Nanobody design against a subtilisin inhibitor-like protein

An aspartate stands out at this binding site, a negative charge on a helix right beside a phenylalanine and a patch of leucines. The target is a subtilisin inhibitor-like protein from Hyphomicrobiales, possibly one domain of it, and the binder is a nanobody. All structures here are computed, and each effect on binding is judged from the modelled interface rather than measured.

Target sequence: MPIRVALATAAVIATVVSAQAAKRLEVGQSGVLHTTALACPTLEGLQAVLKTAKADFDAGLAKAAAEGCKSYGKGMDIFVVEVPNAYVACIRPKGEKSCVWTTQDRVHAID

Starting nanobody: EVQLVESGGGLVQPGGSLRLSCAASGFPLSDFEVSWVRQAPGKGLEWIGRIRKDGSLGYNPSLESLVTISRDNSKNTLYLQMNSLRAEDTATYYCARQGDSRRRGIGGFIAYWGQGTTVTVSS

Computed backbone of the complex, before any changes:
Amino acid sequence: MPIRVALATAAVIATVVSAQAAKRLEVGQSGVLHTTALACPTLEGLQAVLKTAKADFDAGLAKAAAEGCKSYGKGMDIFVVEVPNAYVACIRPKGEKSCVWTTQDRVHAID
Amino acid sequence: EVQLVESGGGLVQPGGSLRLSCAASGFPLSDFEVSWVRQAPGKGLEWIGRIRKDGSLGYNPSLESLVTISRDNSKNTLYLQMNSLRAEDTATYYCARQGDSRRRGIGGFIAYWGQGTTVTVSS
Repeated sequence: MPIRVALATAAVIATVVSAQAAKRLEVGQSGVLHTTALACPTLEGLQAVLKTAKADFDAGLAKAAAEGCKSYGKGMDIFVVEVPNAYVACIRPKGEKSCVWTTQDRVHAID
Repeated sequence: EVQLVESGGGLVQPGGSLRLSCAASGFPLSDFEVSWVRQAPGKGLEWIGRIRKDGSLGYNPSLESLVTISRDNSKNTLYLQMNSLRAEDTATYYCARQGDSRRRGIGGFIAYWGQGTTVTVSS
């Protein structure tokens, strides 16, 4: 063996733990609903519900009904399909073919 | 922590009556507007009615003759009395409180929801 087999000093600076926004979801993550969640078929519908509910909670619930929004139970497995910002996501509940729009605080991502 | 726990659901015959309870903890029920909503299988949400802070009631006009909302502040519990039940009343029933007014944006609608209680009206 050549004596100048320098040990490749693998400088293992392994743990750059970037402080990630703790609740930001990423496309492709699996997760679970950790609380009951309202979810809507469209992003525009979810946004309209959130705006209406901010001003008048009862009107917001009525708007959710009009937009075809549904309640999804705690513990439901989901897959993250779209994440346009830090606040909302389109998630696909297990066994469903389409994603539904909800707020990210309803979801615990796995990994 | 704010929690809402619904109870009193079960199997009931058509024409029967049922009273649902919503036990609140972590906040005084008298300080917030709280609503009853339901979701039938495969359908969207339906608003049933609400109680305001001062105890005044509002109902969905299509359900007003069939339901009664009441509150017992000493038990921190909201009730939904339902009469003349039909197969169409089969649903999961939730009570929901609006989020804290100090939390803006998404937190404004992030209502505190219970897990729901299921009513099945056998036909």

Numbering is sequential along each chain, not by an antibody scheme. At the start, the binder's Ser35, Trp47 and Arg50 meet target Asp58, while its Phe109 covers a hydrophobic patch that includes target Leu38, Leu50 and Phe57. Each round mutates the parent, meaning the best nanobody so far.

Round 1 pairs R50L in CDR2 with I106F in CDR3. Arg50 forms a salt bridge with target Asp58, and Ile106 rests on target Tyr87. Predicted binding is about the same, so the parent stays. Leu50 lies against target Phe57 and Asp58, and Phe106 against target Leu50 and Thr103. The binder's Arg52 takes over the salt bridge, perhaps offsetting its loss.

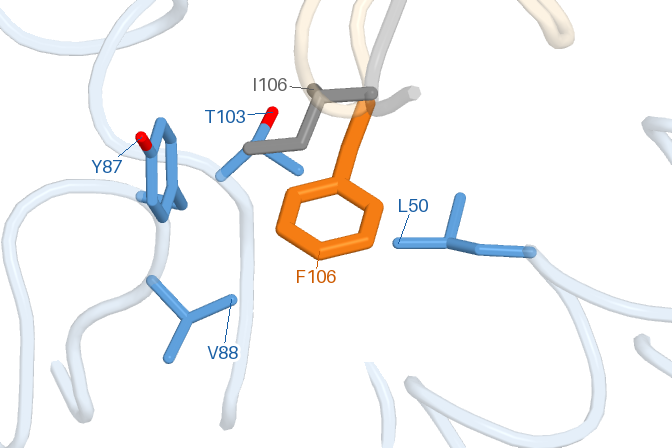
I106F near target Leu50, Tyr87 and Thr103, with the old side chain gray, the new one orange and target residues blue. Here and below, any dashes link polar atoms that lie close in one sampled model; the description keeps to bonds found in a majority of the models.

Round 2 tries Q98S and S101P in CDR3, where Gln98 touches target Phe57 and Ser101 has no steady partner. Predicted binding is essentially unchanged. Ser98 still reaches the ring, and Pro101 makes no lasting contact either.

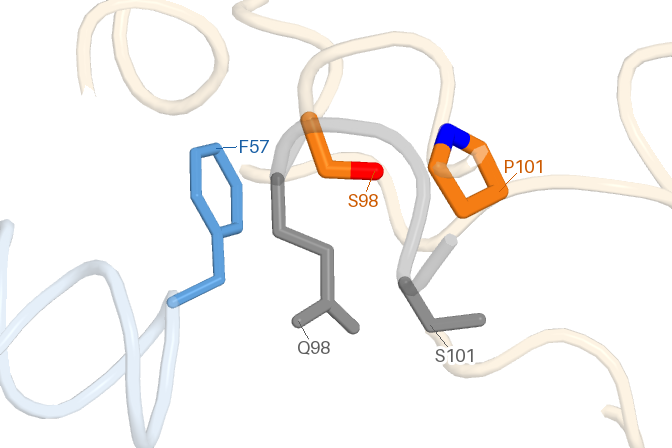
Q98S and S101P with target Phe57.

Round 3 combines R50S, at the salt bridge to target Asp58, with I110L, at a CDR3 residue that grazes target Arg106. Predicted binding is much stronger, and this becomes the parent. Ser50 hydrogen bonds to target Asp58, binder Arg52 supplies the salt bridge, and Leu110 settles on target Phe57 and Leu61. Added hydrophobic burial with the aspartate still paired is a plausible reason, though neither mutation is tested alone.

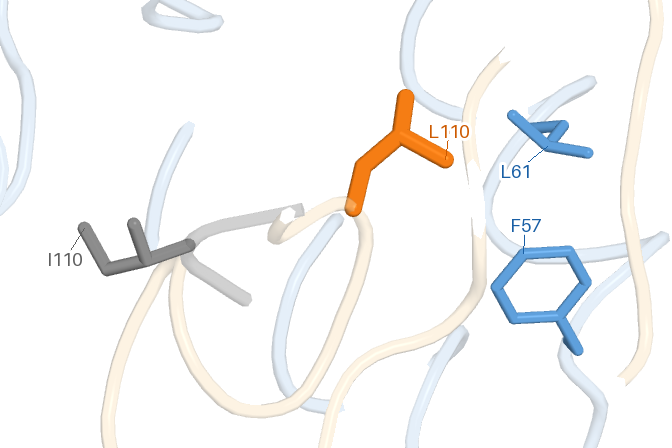
I110L, superimposed, with target Phe57 and Leu61.

Round 4 makes G58E in CDR2, where the glycine just brushes target Asp58. The result is much weaker predicted binding. Glu58 puts a negative charge beside that aspartate, and binder Arg52 loses its salt bridge, which suggests repulsion.

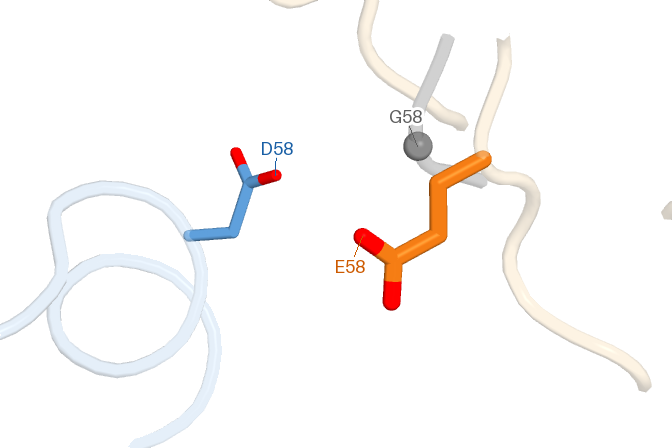
G58E beside target Asp58.

Round 5 brings S50H and S101Y. Ser50 hydrogen bonds to target Asp58, and Ser101 has a backbone hydrogen bond with target Lys54. Predicted binding comes out far weaker. His50 keeps the bond and Tyr101 leans on the lysine, but binder Arg52 loses its salt bridge, possibly crowded out by the histidine.

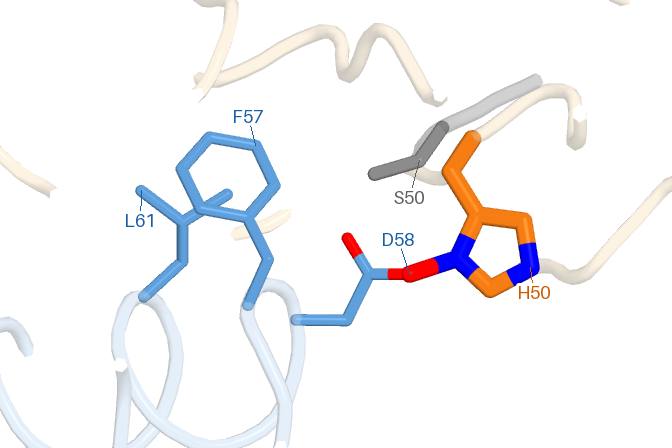
S50H with target Phe57, Asp58 and Leu61.

Round 6 tests A111G in CDR3, where the alanine's backbone hydrogen bonds to target Arg106. Predicted binding is stronger, and the mutation is carried forward. The bond survives while the pose shifts: Leu110 now sits among target Leu38, Leu46, Leu50 and Thr103, and framework residues Val37 and Leu45 regain contact with target leucines. Glycine's backbone freedom may permit this seating.

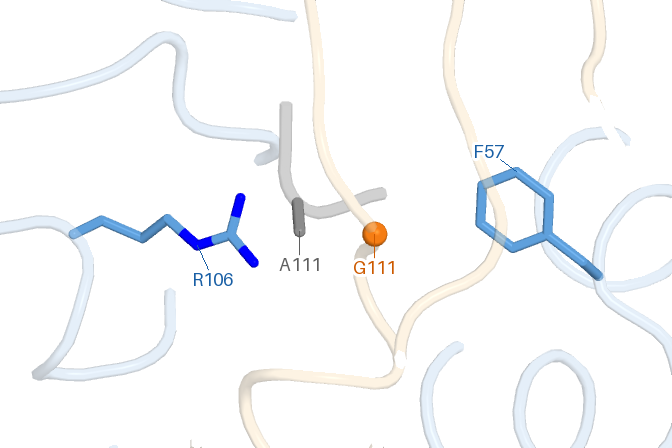
A111G with target Phe57 and Arg106.

Round 7 changes CDR3 with Q98I, F109W, L110I and G111Y. The old residues meet, in order, the target's Phe57, Lys54, leucine patch and Arg106. Predicted binding is much weaker, and no reliable pose emerges. Added bulk may prevent the loop from seating.

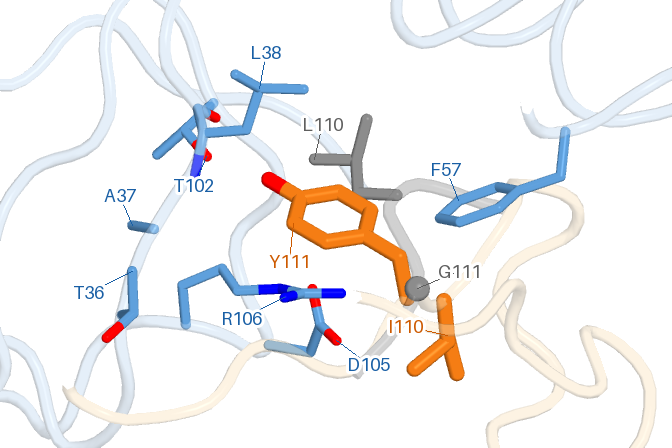
L110I and G111Y, superimposed, with target Leu38, Phe57 and Arg106.

Round 8 applies R104L, G107Q, F109G and G111D. Arg104 skims target Asp105, Phe109 lies on target Lys54, and both glycines make backbone hydrogen bonds to target Arg106. This gives far weaker predicted binding, with no dependable placement. Replacing the two glycines could disturb the loop, but the cause is unresolved.

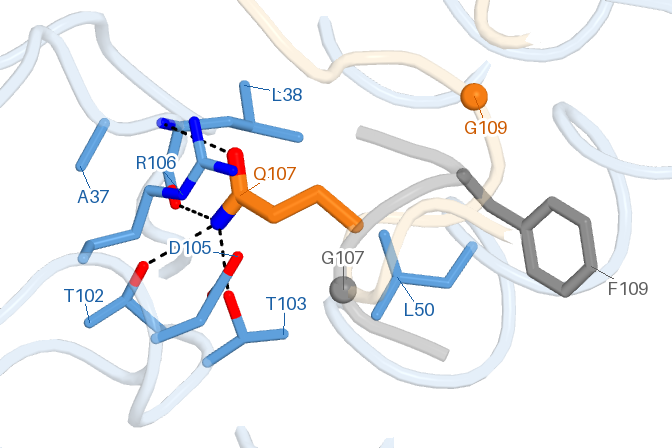
G107Q and F109G with target Leu38, Leu50, Asp105 and Arg106.

Round 9 introduces R52K, Q98E, I106R and F109G. Arg52 by now only grazes target Asp58, Gln98 touches target Phe57, Ile106 contacts target Leu50 and Tyr87, and Phe109 meets target Lys54. Predicted binding is stronger, making this the parent. Lys52 forms salt bridges with both target Asp56 and Asp58, and binder Arg106 makes a backbone hydrogen bond to target Asp105. Glu98 stays on the ring, while Gly109 has only glancing contacts. The double salt bridge may explain the gain, but the four mutations cannot be separated.

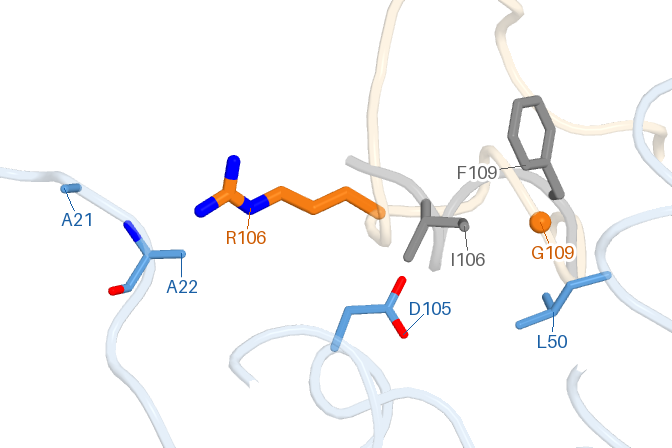
I106R and F109G, superimposed, with target Leu50 and Asp105.

Round 10 tries K52R, D54S, S101P and G111A. Lys52 bridges the two target aspartates and Gly111 bonds to target Arg106, while binder Asp54 and Ser101 lack steady contacts. Predicted binding is much weaker, and the pose is uncertain. The reversions at 52 and 111 are the likelier causes, since both lie in the interface.

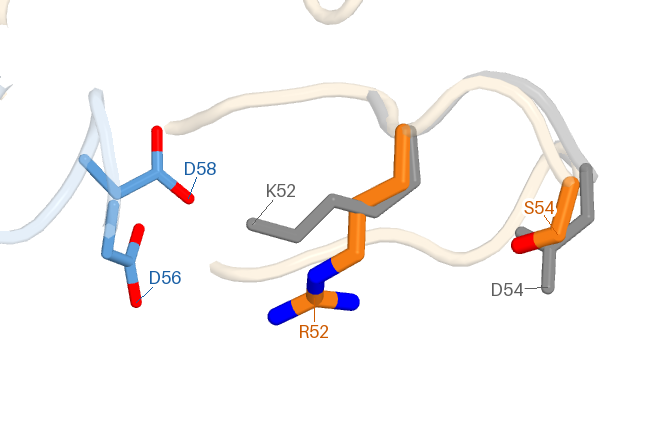
K52R and D54S, superimposed, with target Asp56 and Asp58.

Round 11 pairs E98S, at the contact with target Phe57, with L110M, in the target's leucine patch. Far weaker predicted binding follows. Ser98 still touches the ring, but Met110 trades target Leu46 and Thr103 for Val49, and binder Lys52 loses target Asp56. Since serine at 98 is tolerated in round 2, albeit in another parent, a poorer methionine fit seems plausible.

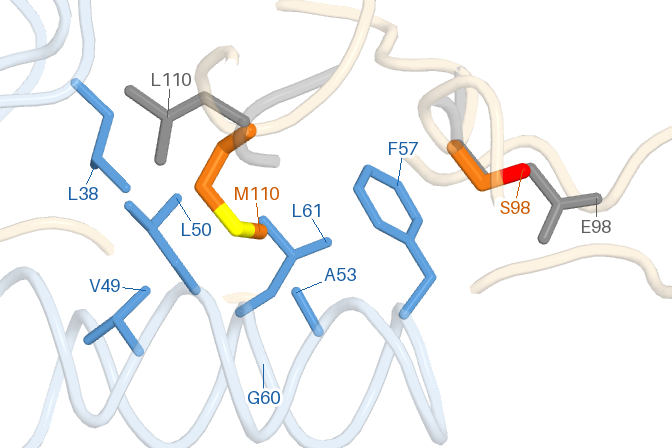
L110M and E98S with target Leu38, Val49, Leu50 and Phe57.

Round 12 makes E33M, S35I, K52G and R97L. In CDR1, Glu33 hydrogen bonds to the backbone of target Asp58 despite their like charges, and Ser35 bonds to the same residue. Lys52 pairs with both aspartates, and Arg97 brushes target Phe57. Predicted binding is much weaker, without a trustworthy pose, probably because the aspartates lose several polar partners at once.

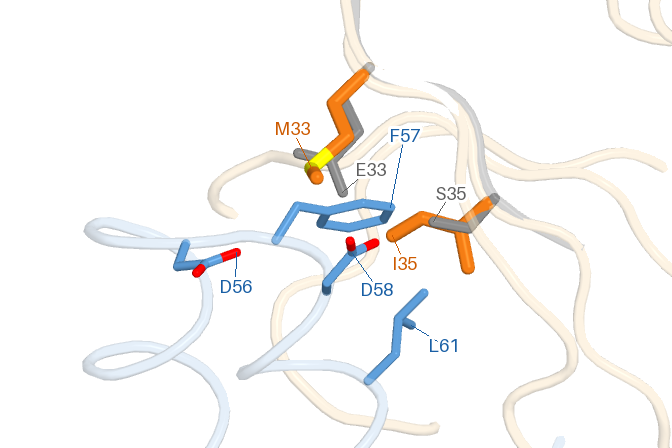
E33M and S35I, superimposed, with target Asp56, Phe57 and Asp58.

Round 13 combines G105H, R106H, G109M and L110Y. Binder Gly105 grazes target Asp105 and binder Arg106 bonds to it, while Gly109 borders the leucine patch that Leu110 occupies. Predicted binding turns out far weaker. His105 has no steady contact, His106 moves to target Tyr87, Met109 touches target Leu50, and Tyr110 misses target Leu46. Binder Lys52 also loses target Asp56, so the larger residues may displace the nanobody.

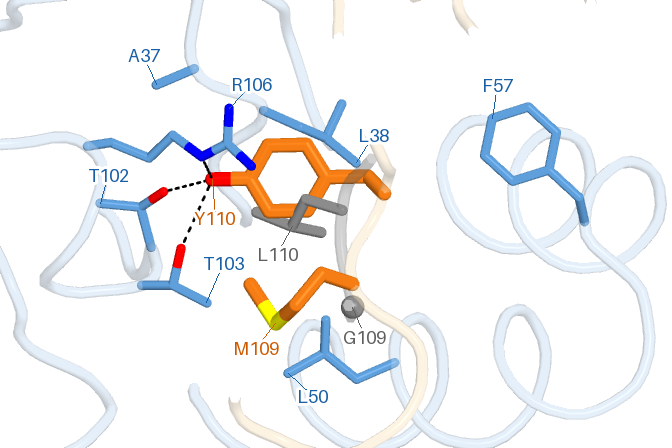
L110Y and G109M with target Leu38, Leu50, Thr103 and Arg106.

Round 14 tests G111A alone, at the backbone bond to target Arg106. Predicted binding is much weaker, and no reliable pose is found. Alanine makes that bond in earlier designs, so the present loop seems to depend more on a shape or close fit that glycine allows.

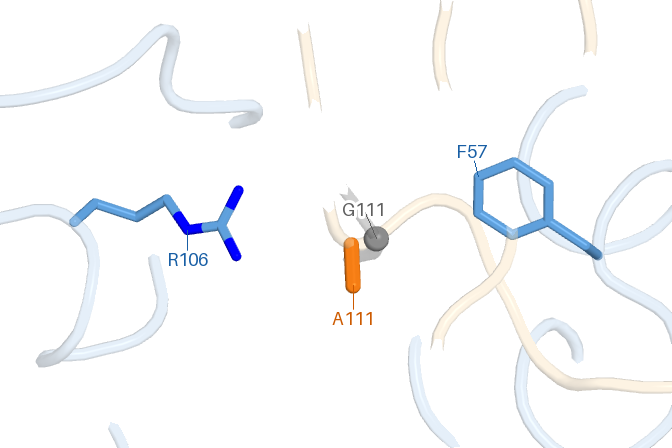
G111A, superimposed, with target Phe57 and Arg106.

Round 15 applies K52P, E98V, G109Y and L110Y. Lys52 holds the target aspartates, Glu98 touches target Phe57, and Gly109 and Leu110 face the leucine patch. The variant has far weaker predicted binding and no settled placement. Proline cannot form the salt bridges, and the tyrosines may crowd the patch.

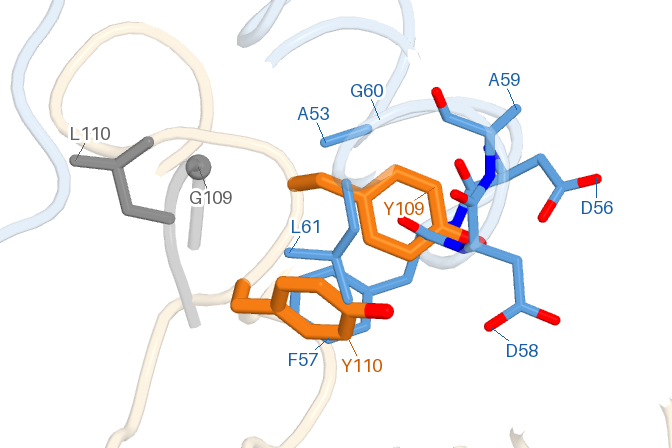
G109Y and L110Y, superimposed, with target Ala53, Phe57 and Leu61.

Round 16 shortens two hydrogen-bonding partners of target Asp58 with E33D and S50G. Predicted binding holds roughly level, and the parent is kept. Asp33 only skims target Phe57, and Gly50 target Asp58. Relief of Glu33's charge repulsion may balance the lost bonds.

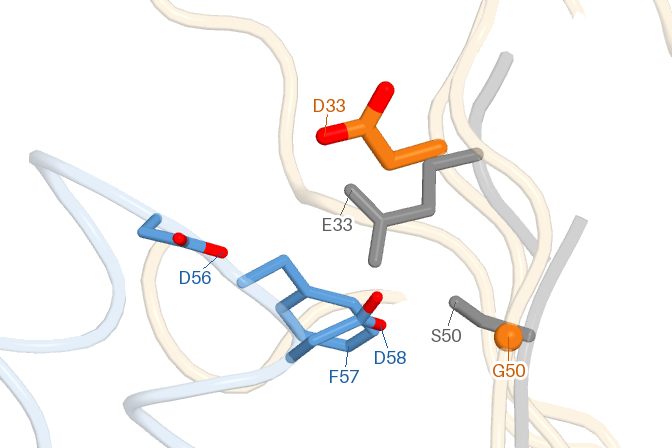
E33D and S50G with target Asp56, Phe57 and Asp58.

Round 17 brings E98T, G107N, L110R and G111Q, at residues that meet the target's Phe57, Asp105, leucine patch and Arg106, respectively. Predicted binding is much weaker, leaving no pose to interpret. A charge aimed at the leucines and the loss of Gly111 are both reasonable suspects.

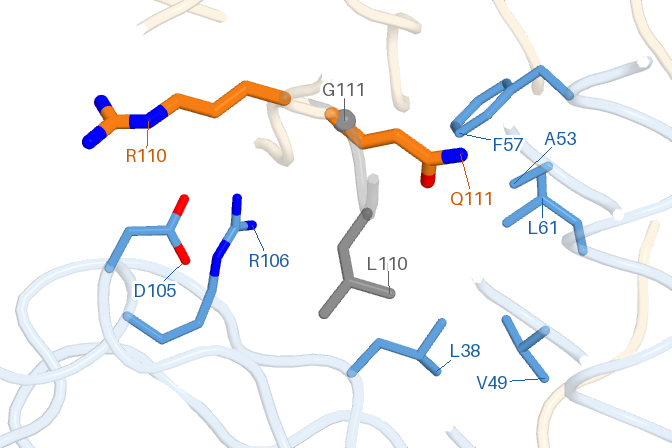
L110R and G111Q, superimposed, with target Leu38, Phe57 and Arg106.

Round 18 pairs S35M with G111W, at the hydrogen bonds to target Asp58 and Arg106. Predicted binding proves far weaker. Met35 lies against target Phe57, Asp58 and Leu61, and Trp111 keeps its backbone bond while spreading across the hydrophobic face. Binder Glu33 and Gln39 each lose a hydrogen bond, as does position 35, so the extra packing apparently cannot repay the lost bonds and flexibility.

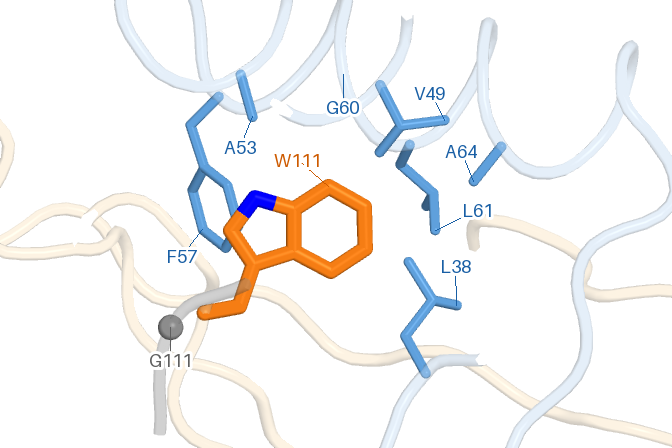
G111W with target Leu38, Val49, Phe57 and Leu61.

Round 19 makes A96F and E98Y, at two CDR3 residues resting on target Phe57. Predicted binding is much weaker, and the complex cannot be placed reliably. There may be too little room there for two more rings.

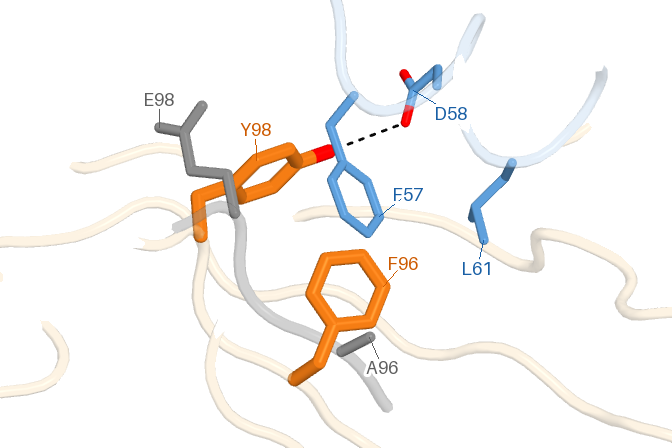
E98Y and A96F, superimposed, with target Phe57, Asp58 and Leu61.

The best design is that of round 9, with much stronger predicted binding than the start and a confidently modelled interface. It carries R50S, R52K, Q98E, I106R, F109G, I110L and A111G.

Final nanobody: EVQLVESGGGLVQPGGSLRLSCAASGFPLSDFEVSWVRQAPGKGLEWIGSIKKDGSLGYNPSLESLVTISRDNSKNTLYLQMNSLRAEDTATYYCAREGDSRRRGRGGGLGYWGQGTTVTVSS

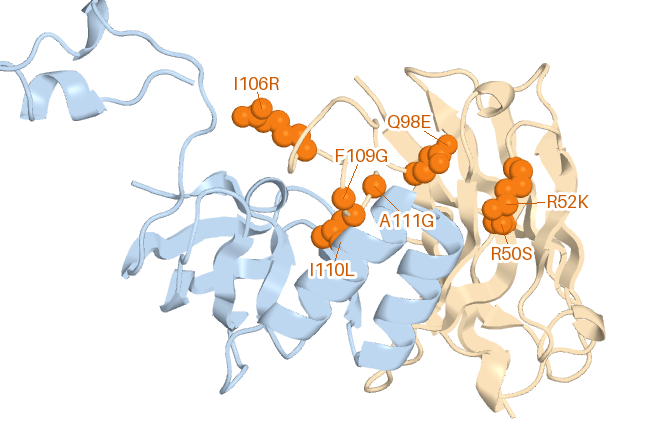
The whole final complex, with the target pale blue, the binder pale orange and side chains that differ from the start as orange spheres.

Against this target, the predictions favor a positive charge facing target Asp56 and Asp58, supplied here by binder Lys52, with small residues nearby: serine at 35, and serine or glycine at 50. In CDR3 they favor leucine at 110 for the target's leucine patch and, most clearly, glycine at 111, with the loop's backbone bonding to target Asp105 and Arg106. Framework residues Val37, Gln39, Trp47, Tyr94 and Trp113 also carry the modelled interface, though none is varied. The predictions argue against an acid at binder position 58 and against replacing Gly111. Less directly, since those mutations come in groups, they also disfavor hydrophobic residues at 35, aromatic rings at 96 and 98, and longer or charged side chains at 110.